# A Helical Minibinder on the Strands of a RES Domain

A phenylalanine on a β-strand marked the middle of this site on a RES domain-containing protein from Pseudomonadota. The starting design was a helical minibinder of 74 residues. All structures and binding changes described here were predicted by computation, not observed in experiments.

Target sequence: MSGHRVDGLSGAGAKITGGRWNSPGRAVLYCSSSIALAALETIVHLSQGTLPLDRFLVRVTIPDRLWRARETLTLAAAPVAWDALPASPASRRYGDEWLDQSRSAVLEIPSIVVPEEYNVLVNPNHARALEVTATVMRPWCYDLRLH

Starting binder: DNDMMASALGLLLFKLQRRKNRGDSPEEIERFVKEFMAQFDRAMKGYNPEKIKRILEALRELGEEFLKELRAAQ

Predicted complex (target, then binder):
């Protein structure tokens, strides 16, 4: 069975400290729809003065049935202030509800960096989550011209 | 500064929790940790060998700690 590929740049571990779409203590795997988007997401999340060093590429493969069953939050349907800086309770509540209700194994949400594109969340506690693979592929070194 | 180590530990923990939830035995989990470490080592071949060695040791320690807690809960 072929799978849908998404990518994470060393952020494939569960986000335990919370993120835009999950409260602390709720595990979720953050991925992007492309390697390029994952790289941009990583760069913009670094604090000022922190270099994007020592990363690795993770390939995440989602079986077709889980991908077709995904929930998609379109940009038009996104809650007010989903793109706030810093992150607002609205996006966090949406993600927490999706996780808690196990509505799907996969959720597409708009990227704050490139709103026309999606980041991809995987619920590790979904009944079929073990069918999603996450494989460390290689070291990731940013091109020096990005600085 | 240790973003790679934190990410590797987080990924292993993510995978271990899913296997525990599935009901894997401590022996199955122990084998999985060794396989994960070997795969990580292969994927990172040629990258800063001393840093990778330290990450592999941290991964091994996380696996041992996870197994200790798992056995204590049974």
């Amino acid at each position: 069975m072929s799978g849908h590929r998404v990518d994470g740049l060393s952020g494939a571990g569960a986000k335990i400290t919370g993120g835009r779409w999950n409260s602390p203590g709720r595990a979720v795997l953050y991925c992007s729809s492309s390697i390029a988007l994952a790289a941009l997401e990583t760069i913009v999340h670094l604090s000022q003065g922190t270099l994007p060093l020592d990363r690795f590429l993770v390939r995440v493969t989602i079986p077709d049935r889980l991908w077709r069953a995904r929930e998609t939050l379109t940009l038009a349907a996104a809650p007010v202030a989903w793109d706030a800086l810093p992150a607002s309770p609205a996006s966090r509540r949406y993600g927490d509800e999706w996780l808690d209700q196990s509505r799907s194994a996969v959720l597409e949400i708009p990227s704050i960096v490139v709103p026309e594109e999606y980041n991809v969340l995987v619920n590790p506690n979904h009944a079929r989550a073990l069918e999603v693979t996450a494989t460390v592929m290689r070291p990731w070194c940013y091109d020096l011209r990005l600085h | 500064d240790n973003d790679m180590m934190a990410s590797a530990l987080g990924l292993l923990l993510f995978k271990l929790q899913r296997r525990k939830n599935r009901g894997d035995s401590p022996e199955e989990i122990e084998r999985f940790v060794k396989e994960f470490m070997a795969q990580f080592d292969r994927a990172m071949k040629g990258y800063n060998p001393e840093k990778i060695k330290r990450i592999l040791e941290a991964l091994r320690e996380l696996g041992e700690e996870f197994l200790k807690e798992l056995r204590a809960a049974q």

Target F56 was surrounded by M4, S7 and A8 from the binder's first helix and F40 and M44 from its second. To one side lay the target's charged D54 and R55, and farther along the first helix lay target P124, N125 and L130. Each step made one or more swaps in the parent, the best design up to that point.

## Around F56 and along the first helix

The swap M44S, in the second helix, was predicted to destabilize the complex severely. Methionine had rested against target F56 and P139, whereas the serine variant could not be placed reliably. A short polar side chain was probably a poor cover for these nonpolar rings.

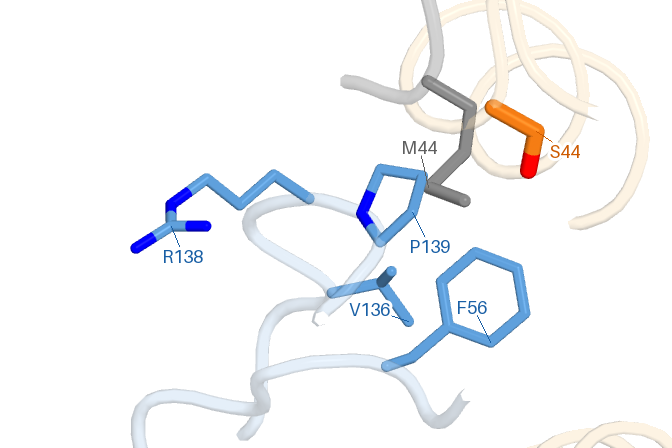
M44S beside target F56 and P139, with the old side chain gray, the new one orange and target residues blue. The close-ups each come from a single predicted structure, whose polar contacts are dashed; the discussion ignores those that don't recur across predictions.

S7G and L13A, both in the first helix, together scored above the parent and were kept. Glycine gave up serine's hydrogen bond to the target S10 backbone, and alanine lost a glancing contact with target I16. Meanwhile, binder F14 reached target V122, and binder Q17 met target P124 and N125. The smaller side chains may have let the helix settle differently.

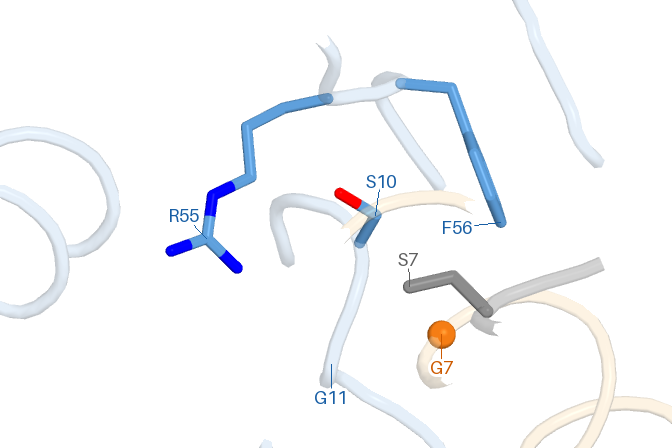
S7G near target S10, G11 and F56.

With K15Y and M37R, the design ranked lower. Tyrosine kept lysine's hydrogen bond to the target A134 backbone and added one to target V132, but binder L11, F14 and Q17 each lost some packing. Binder position 37 had no lasting contact in either form, and neither swap could be blamed alone.

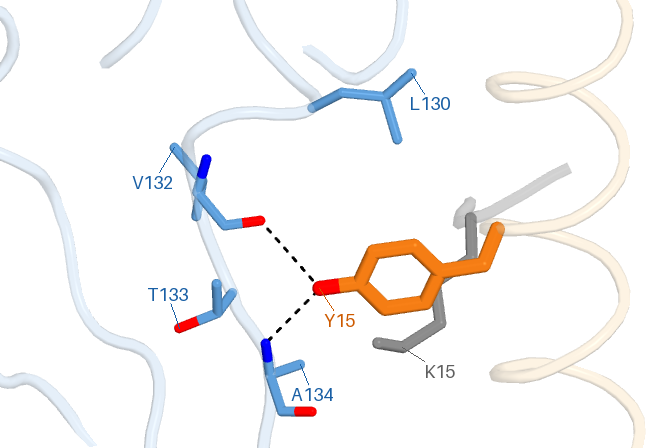
K15Y beside target V132 and A134.

M4Y was predicted to be strongly deleterious. Methionine had lain across target D54, R55 and F56. With tyrosine the binder shifted, placing the ring against target C31, S32, S33, V60 and V120, which suggested that it fitted poorly where the flexible chain had been.

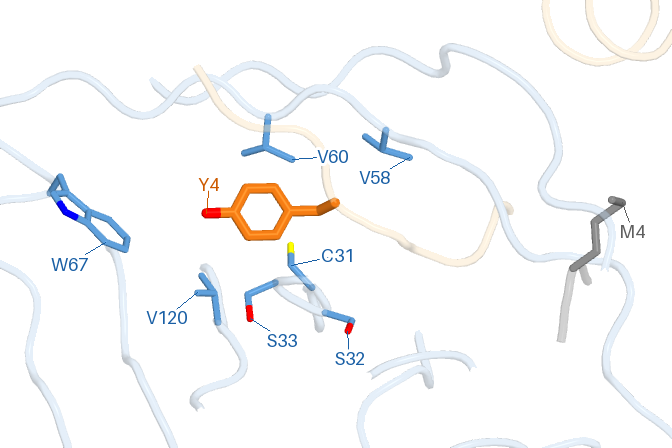
M4Y among target C31, S33, V60 and V120, with the old binder superimposed on the new pose.

F40V scored far below the parent. Phenylalanine had spanned target F56 and V136, while valine only grazed V136 and was presumably too short to fill the space. Binder F14 and Q17 also lost their recently gained contacts.

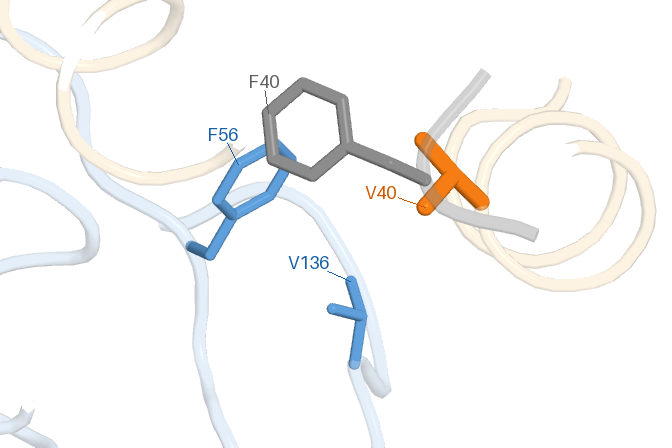
F40V beside target F56 and V136.

The combination of A8I, K15V and A43W ranked far lower and gave no dependable binding geometry. The binder's alanines had sat directly against the target, A8 on F56 and A43 on V136. Crowding at either was plausible, although the step could not separate the swaps.

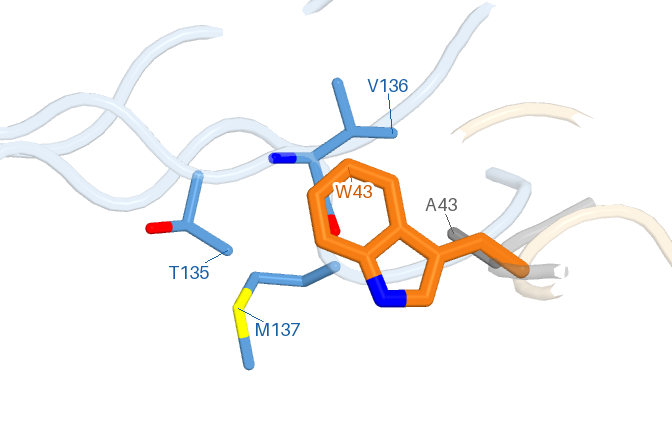
A43W near target T135, V136 and M137, with the variant superimposed on the earlier pose.

## The rim, from R55 to L130

K15L was predicted to stabilize the complex and entered the parent. Leucine only brushed target A134, losing lysine's hydrogen bond. Binder F36 gained packing against target V136, while binder F14 and Q17 lost contacts. These changes did not clearly explain the improvement.

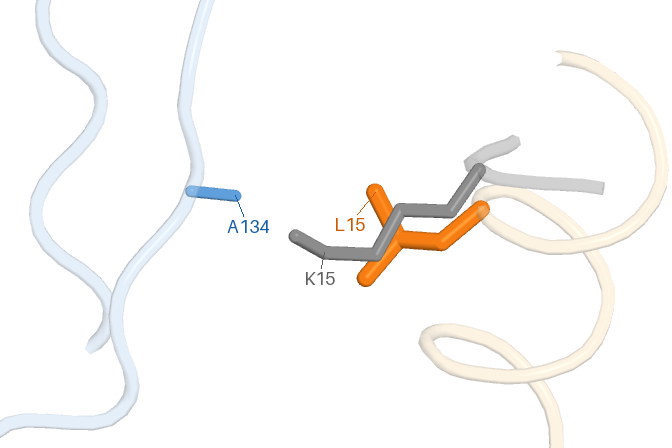
K15L next to target A134.

D3P was predicted to be neutral and was not adopted at this step. Proline still lay against target R55 but could not form aspartate's salt bridge, so that charge pair appeared dispensable. Proline is often tolerated at the start of a helix, where its missing amide hydrogen matters little.

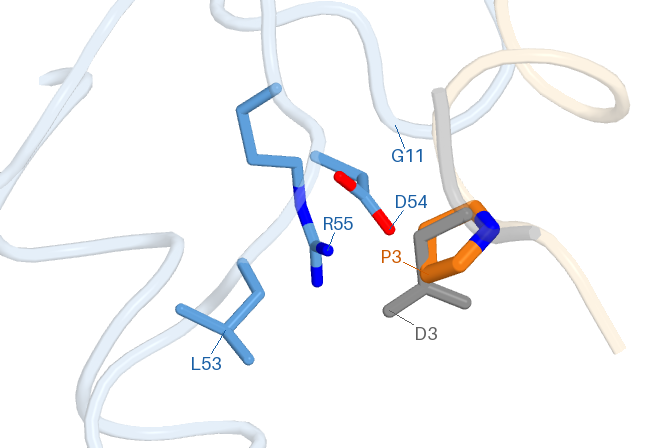
D3P beside target L53, D54 and R55.

When D3P was combined with R18A and F32A, the design ranked higher and became the parent. Binder R18 had hydrogen-bonded to the backbone of target A129 and V132, whereas alanine kept only the packing against target L130. Binder F14 and Q17 regained their contacts around target P124, perhaps because the arginine's bulk was gone. Binder position 32 made no stable target contact, but a contribution from F32A could not be excluded.

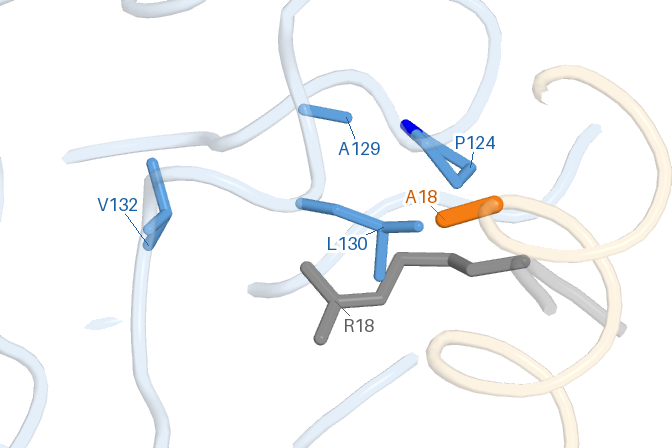
R18A among target P124, A129, L130 and V132.

L15S with K51L scored level with the parent, which was retained. Serine, like leucine, merely skimmed target L130. In the binder's third helix, L51 stayed against target D54 without lysine's salt bridge, suggesting another expendable charge pair.

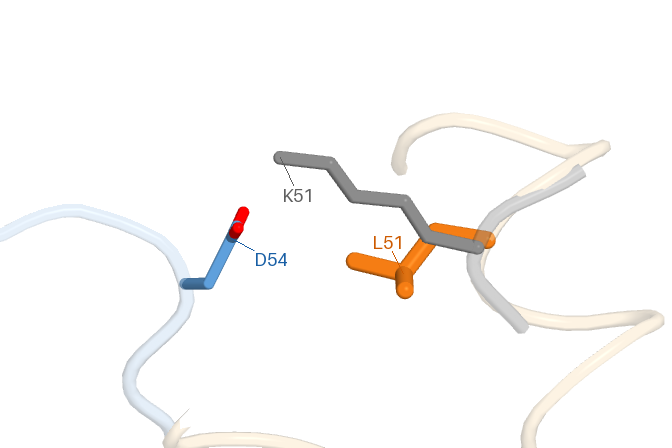
K51L beside target D54.

## The nonpolar center and its polar neighbors

M44S, tried in this newer parent, again ranked far lower. Serine made only faint contact with target F56 and P139, and binder M4 and K51 lost their polar links to target D54. The gains made elsewhere apparently could not replace the methionine's packing.

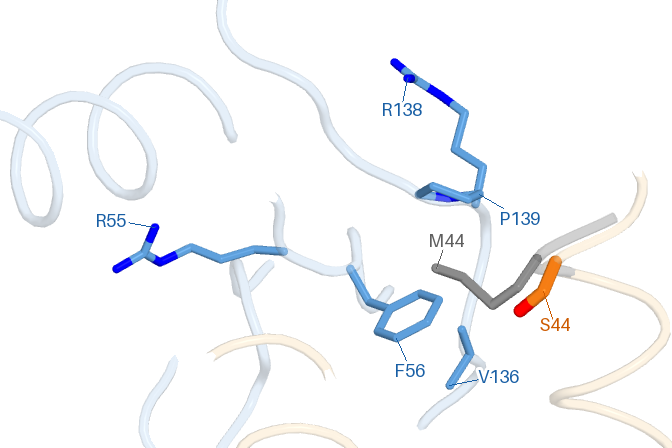
M44S near target R55, F56 and P139.

Together, N2D, F40Y and K51Y were predicted to be beneficial, and all were carried forward. Binder Y40 preserved the aromatic packing against target F56 and V136, while D2 and Y51 had no persistent target contact. Binder P3 gained target L53, but several other contacts disappeared, leaving the source of the benefit unclear.

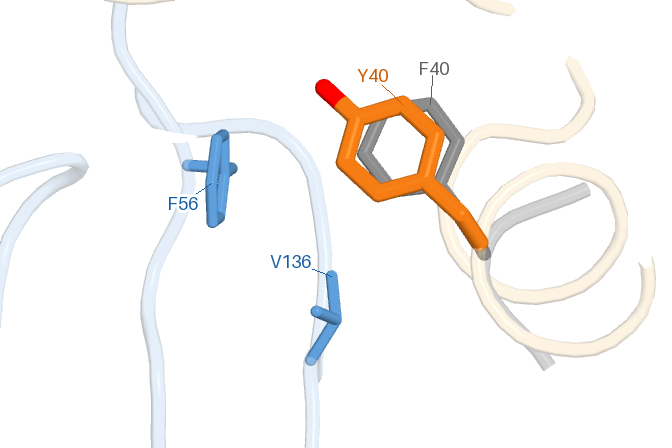
F40Y beside target F56 and V136.

M4H and L9Y scored below the parent. Histidine held on to target D54 and F56 but lost methionine's contact with R55, and binder position 9 engaged the target in neither form. A stiffer, more polar side chain at position 4 was the likelier cause, though it was not tested alone.

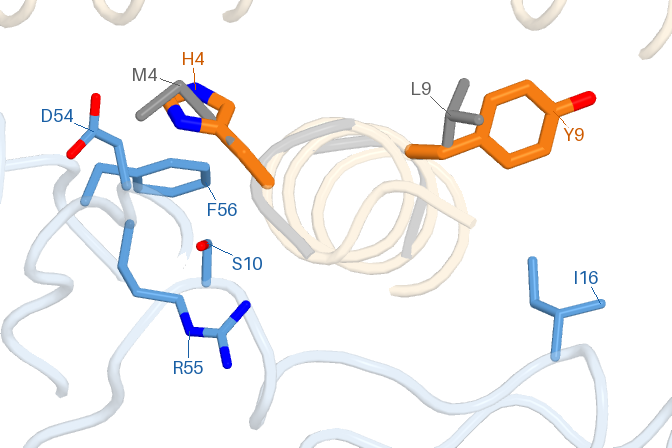
M4H and L9Y with target S10, I16, D54, R55 and F56.

A13Q, Q17E and the reversal Y40F left the ranking about unchanged and were not kept. Binder Q13 packed against the target's K15, and binder E17 formed a salt bridge with that lysine in place of glutamine's hydrogen bond to target N125. Binder F40 touched the same residues as tyrosine had, hinting that the ring mattered more than its hydroxyl.

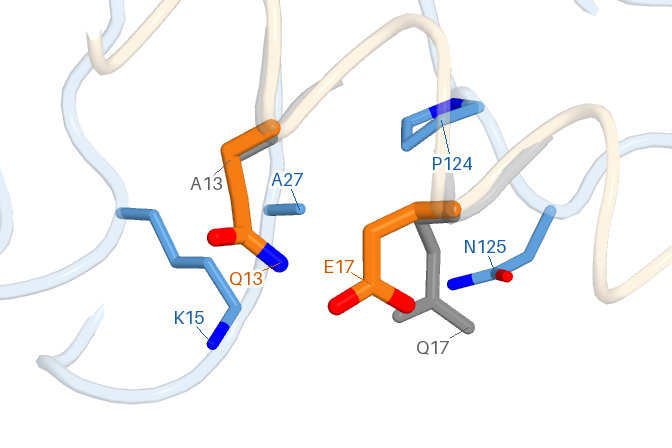
Q17E and A13Q near target K15, P124 and N125.

## The strand from V136 to P139

A6G with A43I was predicted to destabilize the complex greatly. Isoleucine reached beyond target V136 to R138 and P139, but binder M4 came off target F56. The branched side chain may have wedged the surfaces apart. Glycine, which just grazed target G13, could also have loosened the first helix.

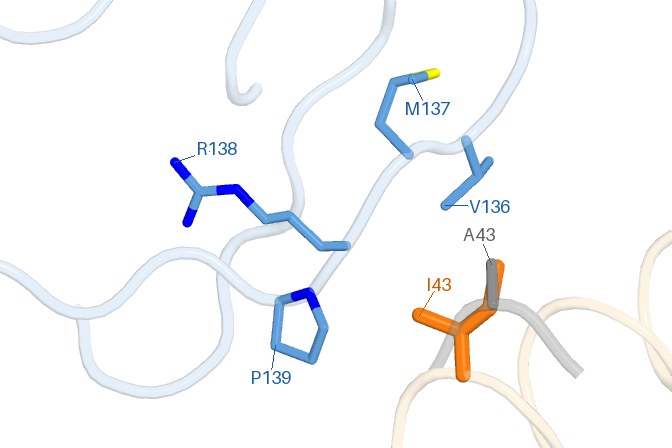
A43I beside target V136, R138 and P139.

A43Q and Y47H scored far below the parent, with no trustworthy placement of the binder. In the parent, the binder's loop residue Y47 had hydrogen-bonded to target D54 and leaned on P139. Histidine may have been too short to do both, or glutamine too large for alanine's place against target V136.

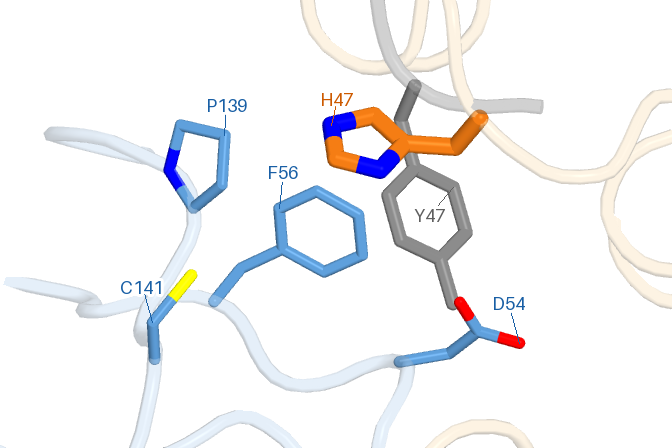
Y47H among target D54, F56, P139 and C141.

Pairing R19V with A43F was predicted to be highly deleterious, and the binder's position was again unresolved. Binder R19 had touched target L130, so shortening it may have mattered. However, every variant that enlarged binder A43 had fared badly, pointing to limited room over target V136.

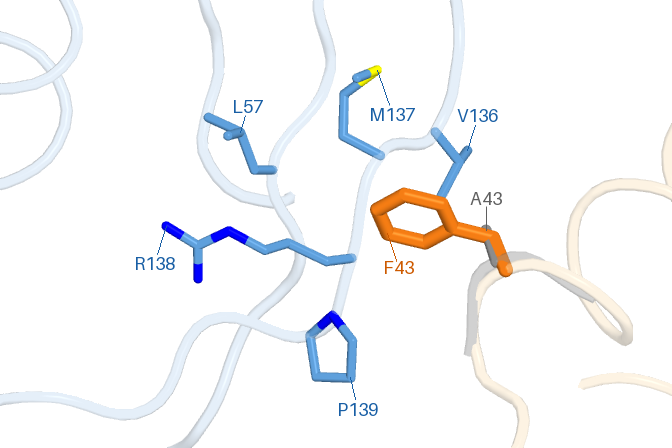
A43F near target L57, V136 and P139, with the variant superimposed on the earlier pose.

Y40L ranked far lower. Leucine still reached target F56 and V136, yet binder M44 lost target P139 and binder Q17 lost target P124 and N125. Taken with the valine result, this suggested that a broad aromatic ring seated the helices in a way these aliphatic side chains could not.

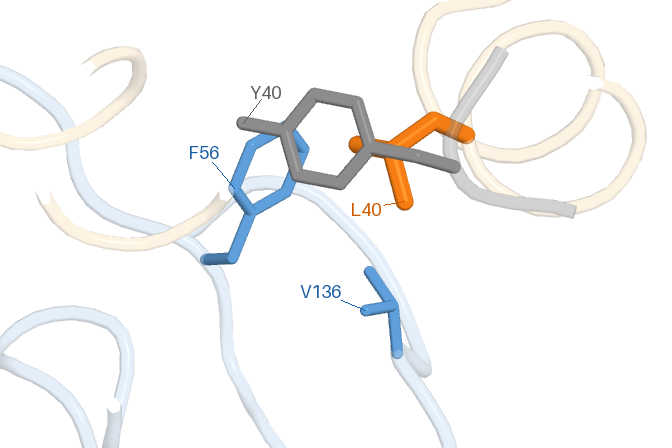
Y40L beside target F56 and V136.

M44S, now alongside Y40, once more scored far below the parent. Serine touched target F56 but not P139, and binder A8 lost its contact with F56. New packing by binder F36 and I52 evidently did not compensate.

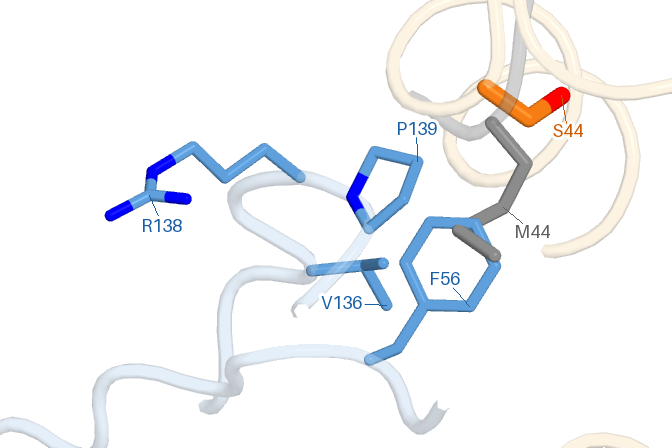
M44S with target F56, V136, R138 and P139.

## The interface as a whole

The best design carried N2D, D3P, S7G, L13A, K15L, R18A, F32A, F40Y and K51Y. It ranked far higher than the starting binder, and its interface was predicted with confidence.

Final binder: DDPMMAGALGLLAFLLQARKNRGDSPEEIERAVKEFMAQYDRAMKGYNPEYIKRILEALRELGEEFLKELRAAQ

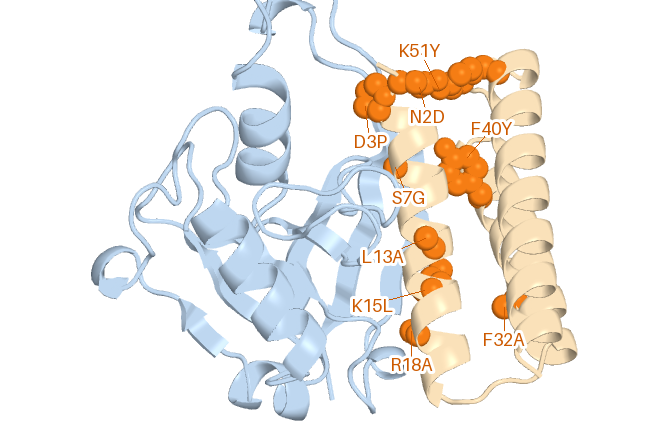
The final complex, with the target pale blue, the binder pale orange and side chains that differ from the start shown as orange spheres.

The predictions favored a close, largely nonpolar fit over target F56, V136 and P139. On the binder, this meant methionine at positions 4 and 44 and phenylalanine or tyrosine at 40. Alanine at 8 and 43 and tyrosine at 47 also seemed worth keeping, although they were changed only alongside other swaps. Farther along, binder F14, Q17 and N21 met the target around P124 and N125.

At the rim, the predictions favored designs with smaller side chains at binder positions 7, 13, 15 and 18, even at the cost of hydrogen bonds, and they did not require salt bridges to target D54 or R55. They disfavored serine at binder position 44, valine or leucine at 40, tyrosine and possibly histidine at 4, and probably bulky side chains at 43.